The target is a DNA-binding protein from Faecalibacterium, possibly a single domain of it.

Target sequence: MKRSKYASNQVRFGSIHDIYQRLQEEGYLISETALRSLVKAGAIHAFYHGKKALILYDEVLAYIKGSCSPEPAA

Starting binder sequence: SMMRDIRLVLMRFHYEPGALSARERRAIRRLIRTSPEFRAVYEEVVRVDPKPKGGRFPAADRRMMLAAVRRVLAAQ

Predicted complex (target, then binder):
Amino acid sequence: MKRSKYASNQVRFGSIHDIYQRLQEEGYLISETALRSLVKAGAIHAFYHGKKALILYDEVLAYIKGSCSPEPAA
Amino acid sequence: SMMRDIRLVLMRFHYEPGALSARERRAIRRLIRTSPEFRAVYEEVVRVDPKPKGGRFPAADRRMMLAAVRRVLAAQ
Repeated sequence: MKRSKYASNQVRFGSIHDIYQRLQEEGYLISETALRSLVKAGAIHAFYHGKKALILYDEVLAYIKGSCSPEPAA
Repeated sequence: SMMRDIRLVLMRFHYEPGALSARERRAIRRLIRTSPEFRAVYEEVVRVDPKPKGGRFPAADRRMMLAAVRRVLAAQ
């Protein structure tokens, strides 16, 4: 995996809404509803602290990028 | 990955500092001071939730975070 941006003050951790807003600002085409569904399905892990669900930007991005470049099943 | 481990360490440090020893907290503070990667992640974690309320991560997540603390500090 090549190195990505670092030392940036971009949001890398937060609520589903926070990460969704970040993804939109960067031009990724995932809806907040789709992101919530992925978290609910367990495709993206959420860390719950009390009632607060927290997700990691890099894990969401890895999912999106993995989904956009699948190898042919054949 | 080390970046994922760094995030887990700083989530534990910020949300549940009492789950760390004093020695571990001191080591993490030093990394925040001296490592741009740790500092950037810490500032982000604090920005997301500056005053975390009471609560506790589930046991599976706490085990994951403990393992991350061990790996990160052993690598120093």

Every structure described here, and every gain, loss or lack of change, was estimated by computation rather than measured.

## Trial 1: E44->D/M64->E/L66->S

The changes E44->D/M64->E/L66->S had a positive predicted effect, and the variant became the current lead. In binder helix 3, E44 had rested against target V11 and R12 and hydrogen-bonded to the backbone of R12 and F13. The shorter aspartate kept the bond to the R12 backbone and formed a salt bridge with that arginine. In helix 4, replacing M64 with glutamate gave up most of its contact with target F47, while position 66 had no lasting contact either way. The new charge pair may have helped, but the trial did not separate the changes.

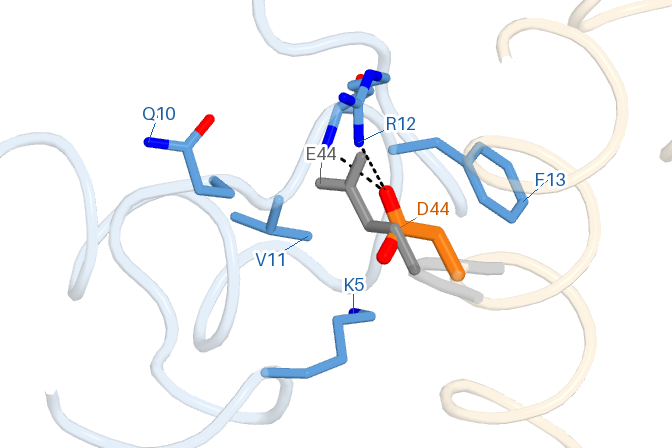
E44->D beside target K5, Q10, V11, R12 and F13, with the old side chain in gray, the new one in orange and target residues in blue. Here and below, any dashes link polar atoms that lie close in one sampled model; the discussion ignores those that don't recur across predictions.

## Trial 2: F57->N

With F57->N, the design ranked far lower than the current lead. From a binder loop, F57 had lain against target F47, Y48, H49 and L54, and without it the binder could not be placed reliably. A small polar amide was probably a poor substitute for a broad ring on this largely aromatic surface.

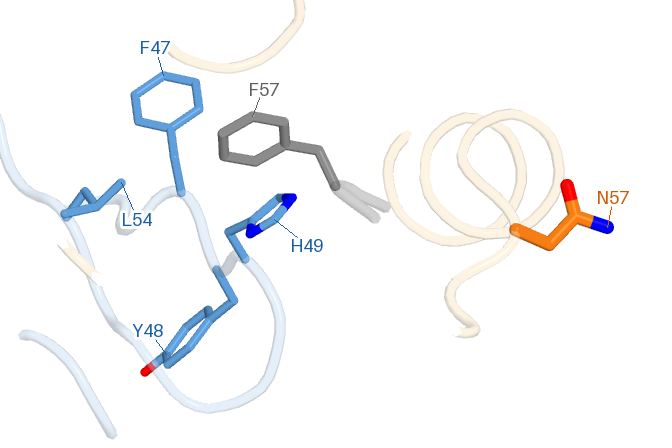
F57->N near target F47, Y48, H49 and L54, with the variant laid onto the earlier design's pose.

## Trial 3: D61->K

D61->K made the modelled interaction much weaker. In binder helix 4, D61 had hydrogen-bonded to target H45 and sat against F47, whereas the lysine variant had no well-defined binding position. Lysine is longer, oppositely charged and unable to accept a hydrogen bond, any of which could have disturbed the pairing with histidine.

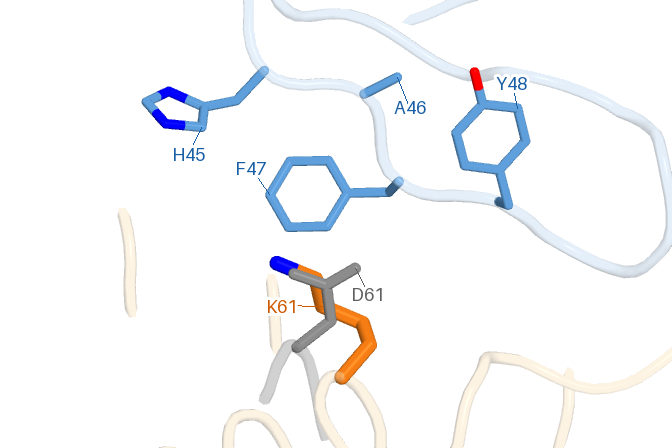
D61->K beside target H45, A46, F47 and Y48.

## Trial 4: E16->A

The predicted effect of E16->A was negative. This binder loop residue had only grazed target H49, yet the placement of the binder became uncertain without it. So light a contact did not explain the loss, although the negative charge may have mattered.

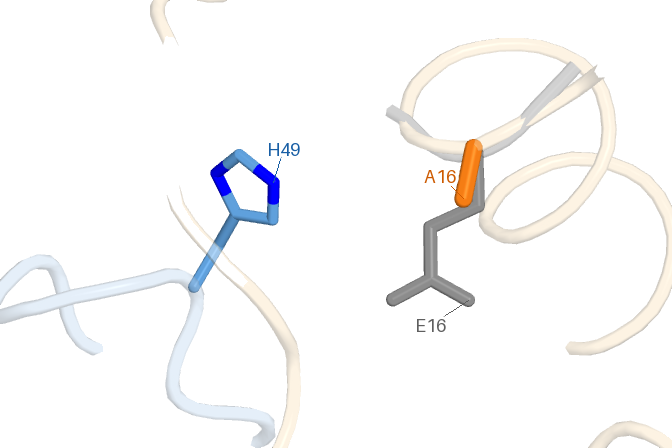
E16->A next to target H49.

## Trial 5: D61->N

D61->N ranked lower than the current lead. Asparagine nearly matches aspartate in size and shape, but no dependable complex emerged to show it taking over the contacts with target H45 and F47. Together with the larger drop for lysine, this suggested that the site favored a negatively charged carboxylate over a merely polar group.

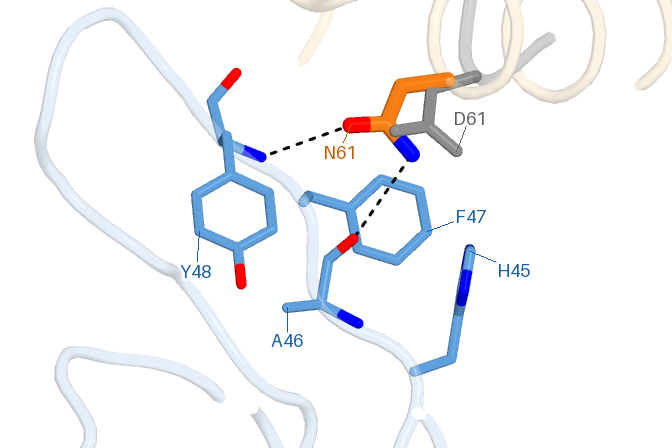
D61->N beside target H45, A46, F47 and Y48.

## Trial 6: R4->V/Y15->L/V45->Y

The modelled interaction became much weaker with R4->V/Y15->L/V45->Y, and the binder's position was left unresolved. In helix 1, R4 had lain along target L56 and formed a salt bridge with E59, and Y15 had covered target H49 and L54. In helix 3, V45 had met target F13. The variant removed a charge pair, lost an aromatic ring and put a bulky group where a compact one had fitted, so several causes were plausible.

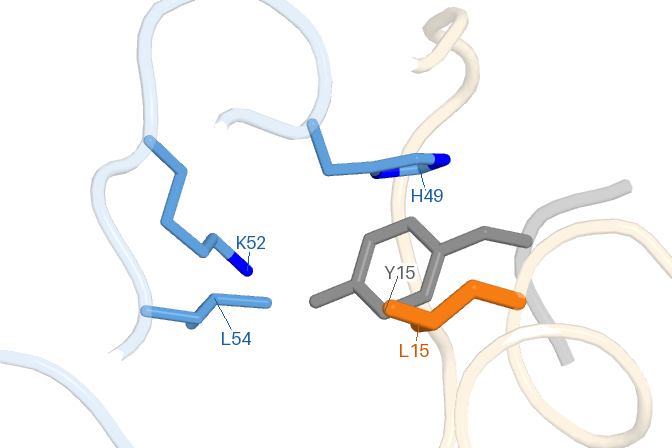
Y15->L near target H49, K52 and L54.

## Trial 7: E43->D

E43->D left the ranking essentially unchanged and was not carried forward. Neither acid at this position in binder helix 3 stayed in contact with the target, so shortening it plausibly altered little. Binder E16 settled against target H49 in this model, with no evident benefit.

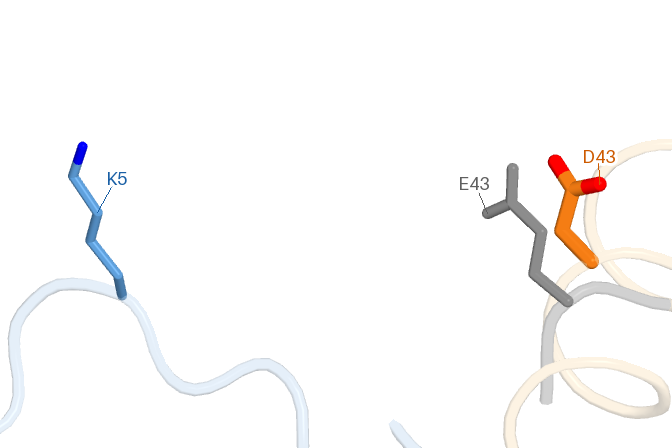
E43->D with target K5.

## Trial 8: R7->Y

R7->Y strengthened the modelled interaction and gave a new current lead. In binder helix 1, R7 had contacted target R12 and L56 and formed a salt bridge with D58, but it had also put a positive charge close to that of R12. Tyrosine stayed against L56 and reached target F13. Relief of the repulsion and the added aromatic contact apparently outweighed the lost salt bridge.

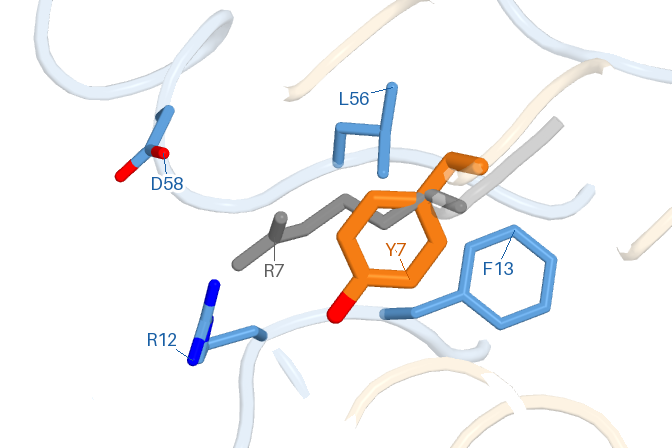
R7->Y among target R12, F13, L56 and D58.

## Trial 9: R4->Q/R56->Y/P58->Y

Combining R4->Q/R56->Y/P58->Y had a strongly negative predicted effect. Glutamine at binder position 4 reduced the salt bridge with target E59 to a hydrogen bond and leaned on target H45 and F47. In the binder loop, Y56 was as marginal a contact as R56 had been, while Y58 met target G50 where proline had only brushed Y48.

Between these loop changes, binder F57 lost its contacts with target F47 and H49, and nearby G55 lost its backbone hydrogen bond to H49. New contacts by binder Y7, D44 and V48 did not compensate. Removing the proline may have reshaped the loop, though no single change could be blamed.

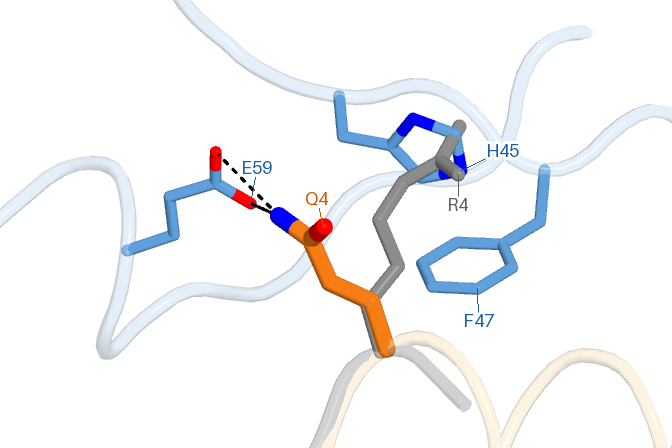
R4->Q near target H45, F47 and E59, with the old binder laid onto the new pose.

## Trial 10: M3->P/Y7->F/M65->E

The variant M3->P/Y7->F/M65->E ranked far lower and yielded no trustworthy arrangement of the complex. Binder Y7 had sat against target F13 and L56, while M3 and M65 had only skimmed target R12 and F47, respectively. Proline could have disturbed the start of helix 1, and glutamate would have brought a charge near the F47 ring. The result therefore did not establish that the tyrosine hydroxyl was needed.

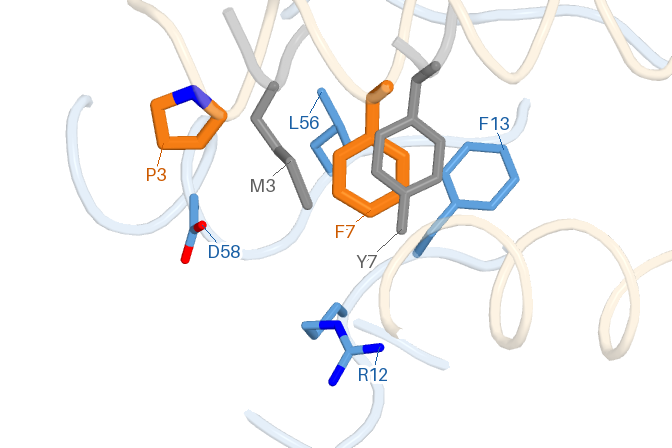
Y7->F and M3->P near target R12, F13, L56 and D58.

## Trial 11: V48->A

V48->A had a positive predicted effect and was kept in the current lead. Valine in binder helix 3 had touched target F13 and G14, and alanine retained only the F13 contact. Meanwhile, binder D44 gained hydrogen bonds to the backbone of target R12 and F13 and nestled against R12. The smaller side chain may have let the helix sit closer to this target loop.

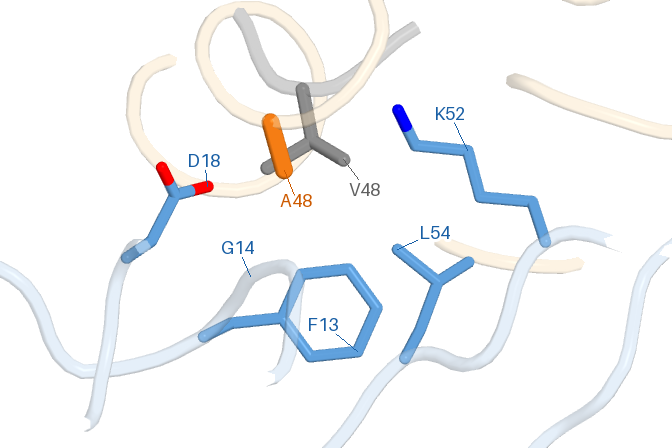
V48->A among target F13, G14, D18, K52 and L54.

## Trial 12: K53->A

The modelled interaction weakened with K53->A. Both lysine and alanine at this binder loop position made only glancing contact with target H49. The visible losses lay elsewhere, as binder R47 left target V11 and lost its hydrogen bond to the F13 backbone. The effect was probably indirect, and the contacts did not reveal how it arose.

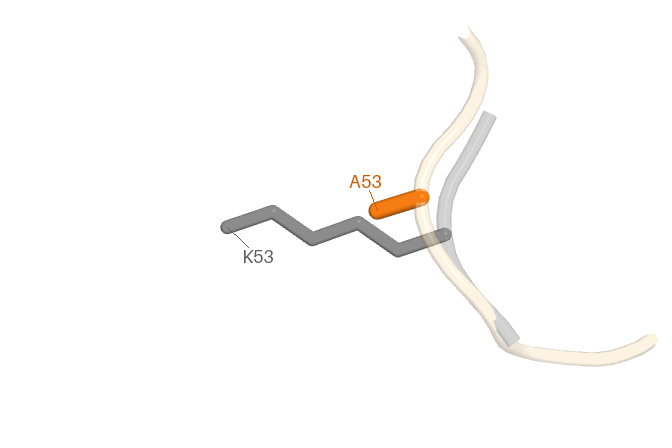
K53->A, with no target residue close enough to be drawn.

## Trial 13: Y7->Q/F57->S/M65->L

Y7->Q/F57->S/M65->L ranked far below the current lead, and the binder had no convincing placement. Polar side chains replaced both the binder's Y7 ring, which had covered target R12, F13 and L56, and its F57 ring, which had covered F47, Y48 and H49. Binder M65 had been only at the fringe of target F47. The loss of F57 was a likely contributor given trial 2, but the shares of the other changes remained unknown.

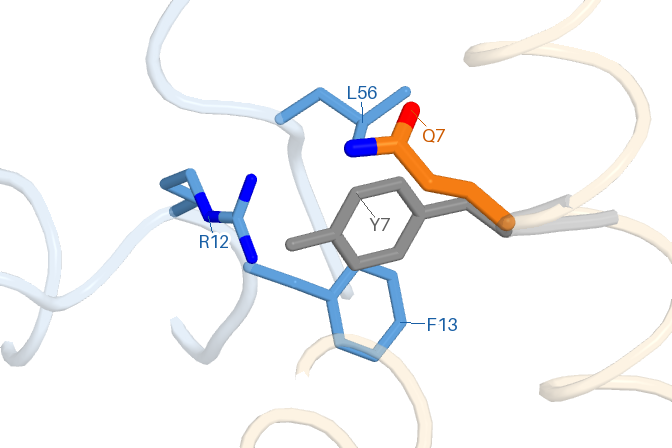
Y7->Q near target R12, F13 and L56, with the variant laid onto the earlier design's pose.

## Trial 14: R12->L/E16->D/E43->A

With R12->L/E16->D/E43->A, the design ranked higher and became the current lead. Binder positions 12, in helix 1, and 43, in helix 3, had no persistent target contact before or after, and shortening E16 withdrew it from target H49. Elsewhere, binder M11 reached target L56, and Y15 gained contact with F13 and a backbone hydrogen bond to H49, while D44 lost its side-on contact with target R12.

Helix 1 may have seated better, although no one change could be credited. Unlike the alanine in trial 4, aspartate preserved the charge at position 16, which may have mattered more than touching H49.

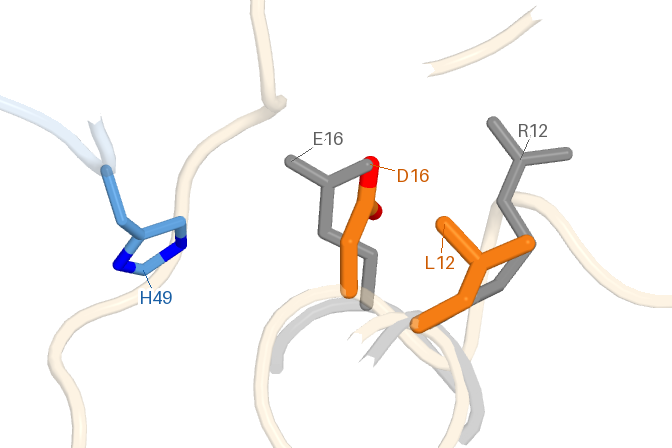
E16->D and R12->L, shown with target H49.

## Trial 15: D44->A

The predicted effect of D44->A was strongly negative. Binder D44 had hydrogen-bonded to the backbone of target R12 and F13, which a methyl side chain cannot do, and alanine hardly reached F13. Helix 1 also lost contacts: binder Y7 with target R12, M11 with L56, and Y15 with F13. A carboxylate here, whether glutamate or aspartate, appeared to anchor the target loop and support the surrounding interface.

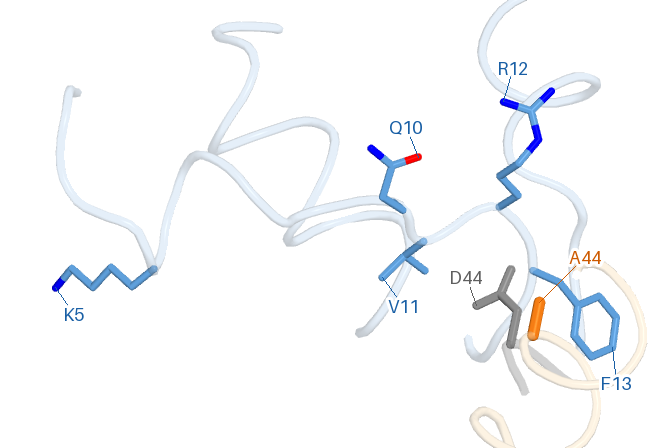
D44->A beside target K5, Q10, V11, R12 and F13.

## Trial 16: A40->R

A40->R was about neutral in the ranking, so the current lead kept alanine. Neither residue at this position in binder helix 3 engaged the target consistently. The long, charged side chain was probably accommodated in solvent.

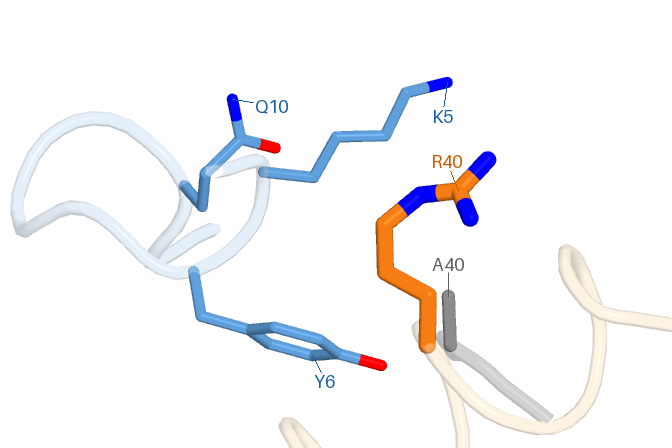
A40->R with target K5, Y6 and Q10.

## Trial 17: A48->D

A48->D greatly weakened the modelled interaction. Binder A48 had rested on target F13, with its backbone hydrogen-bonded to target K52. Aspartate kept the F13 contact, hydrogen-bonded to the target S15 backbone and formed a salt bridge with K52. However, it also lay close to the like charge of target D18, and binder M11 lost contact with L56. Repulsion and the cost of confining a charge beside F13 probably exceeded the value of the new bonds.

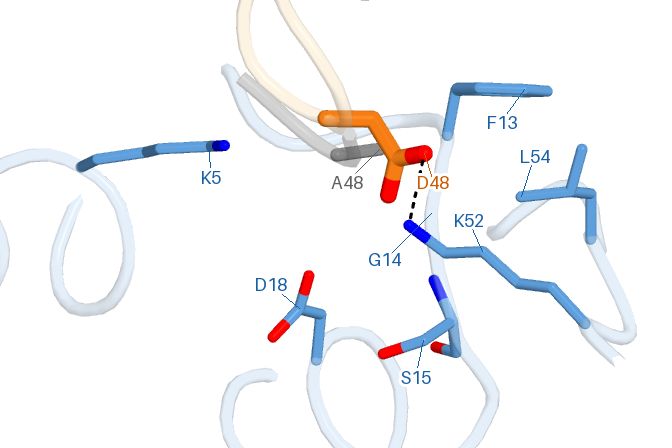
A48->D among target K5, F13, G14, S15, D18, K52 and L54.

## The final design

The best design came from trial 14 and carried R7->Y/R12->L/E16->D/E43->A/E44->D/V48->A/M64->E/L66->S. It ranked far higher than the starting binder, and its interface was predicted with confidence.

Final binder sequence: SMMRDIYLVLMLFHYDPGALSARERRAIRRLIRTSPEFRAVYADVVRADPKPKGGRFPAADRREMSAAVRRVLAAQ

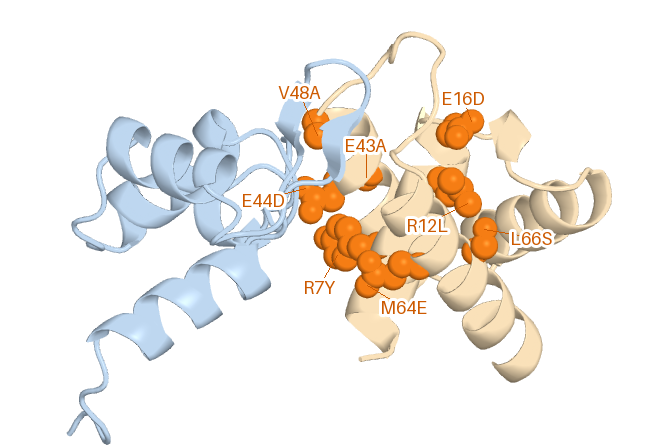
The whole final complex, with the target in pale blue, the binder in pale orange and side chains that differ from the start as orange spheres.

## What the predictions favor

The predictions favored nonpolar cover for the surface around target F13 and F47. Binder Y7, M11, Y15, V45 and A48 surrounded F13, while L8, M11, F57 and M65 met F47. Single changes supported an aromatic ring at position 57, tyrosine over arginine at 7, and a small, uncharged residue at 48.

The favored polar anchors were aspartate at binder position 44, bonded to the backbone of target R12 and F13, and aspartate at 61, bonded to target H45. Salt bridges joined binder R4 to target E59, R47 to D18, and D49 to K52, though none was tested alone. The backbones of binder Y15 and G55 held target H49. Lysine at binder position 53 and an acid at 16 also seemed worth keeping despite little direct contact, whereas positions 40 and 43 tolerated the substitutions tried.

The models argued against placing a positive charge beside target R12 or a negative one beside target D18, removing the carboxylates at binder positions 44 and 61, or replacing binder F57 with a small polar residue.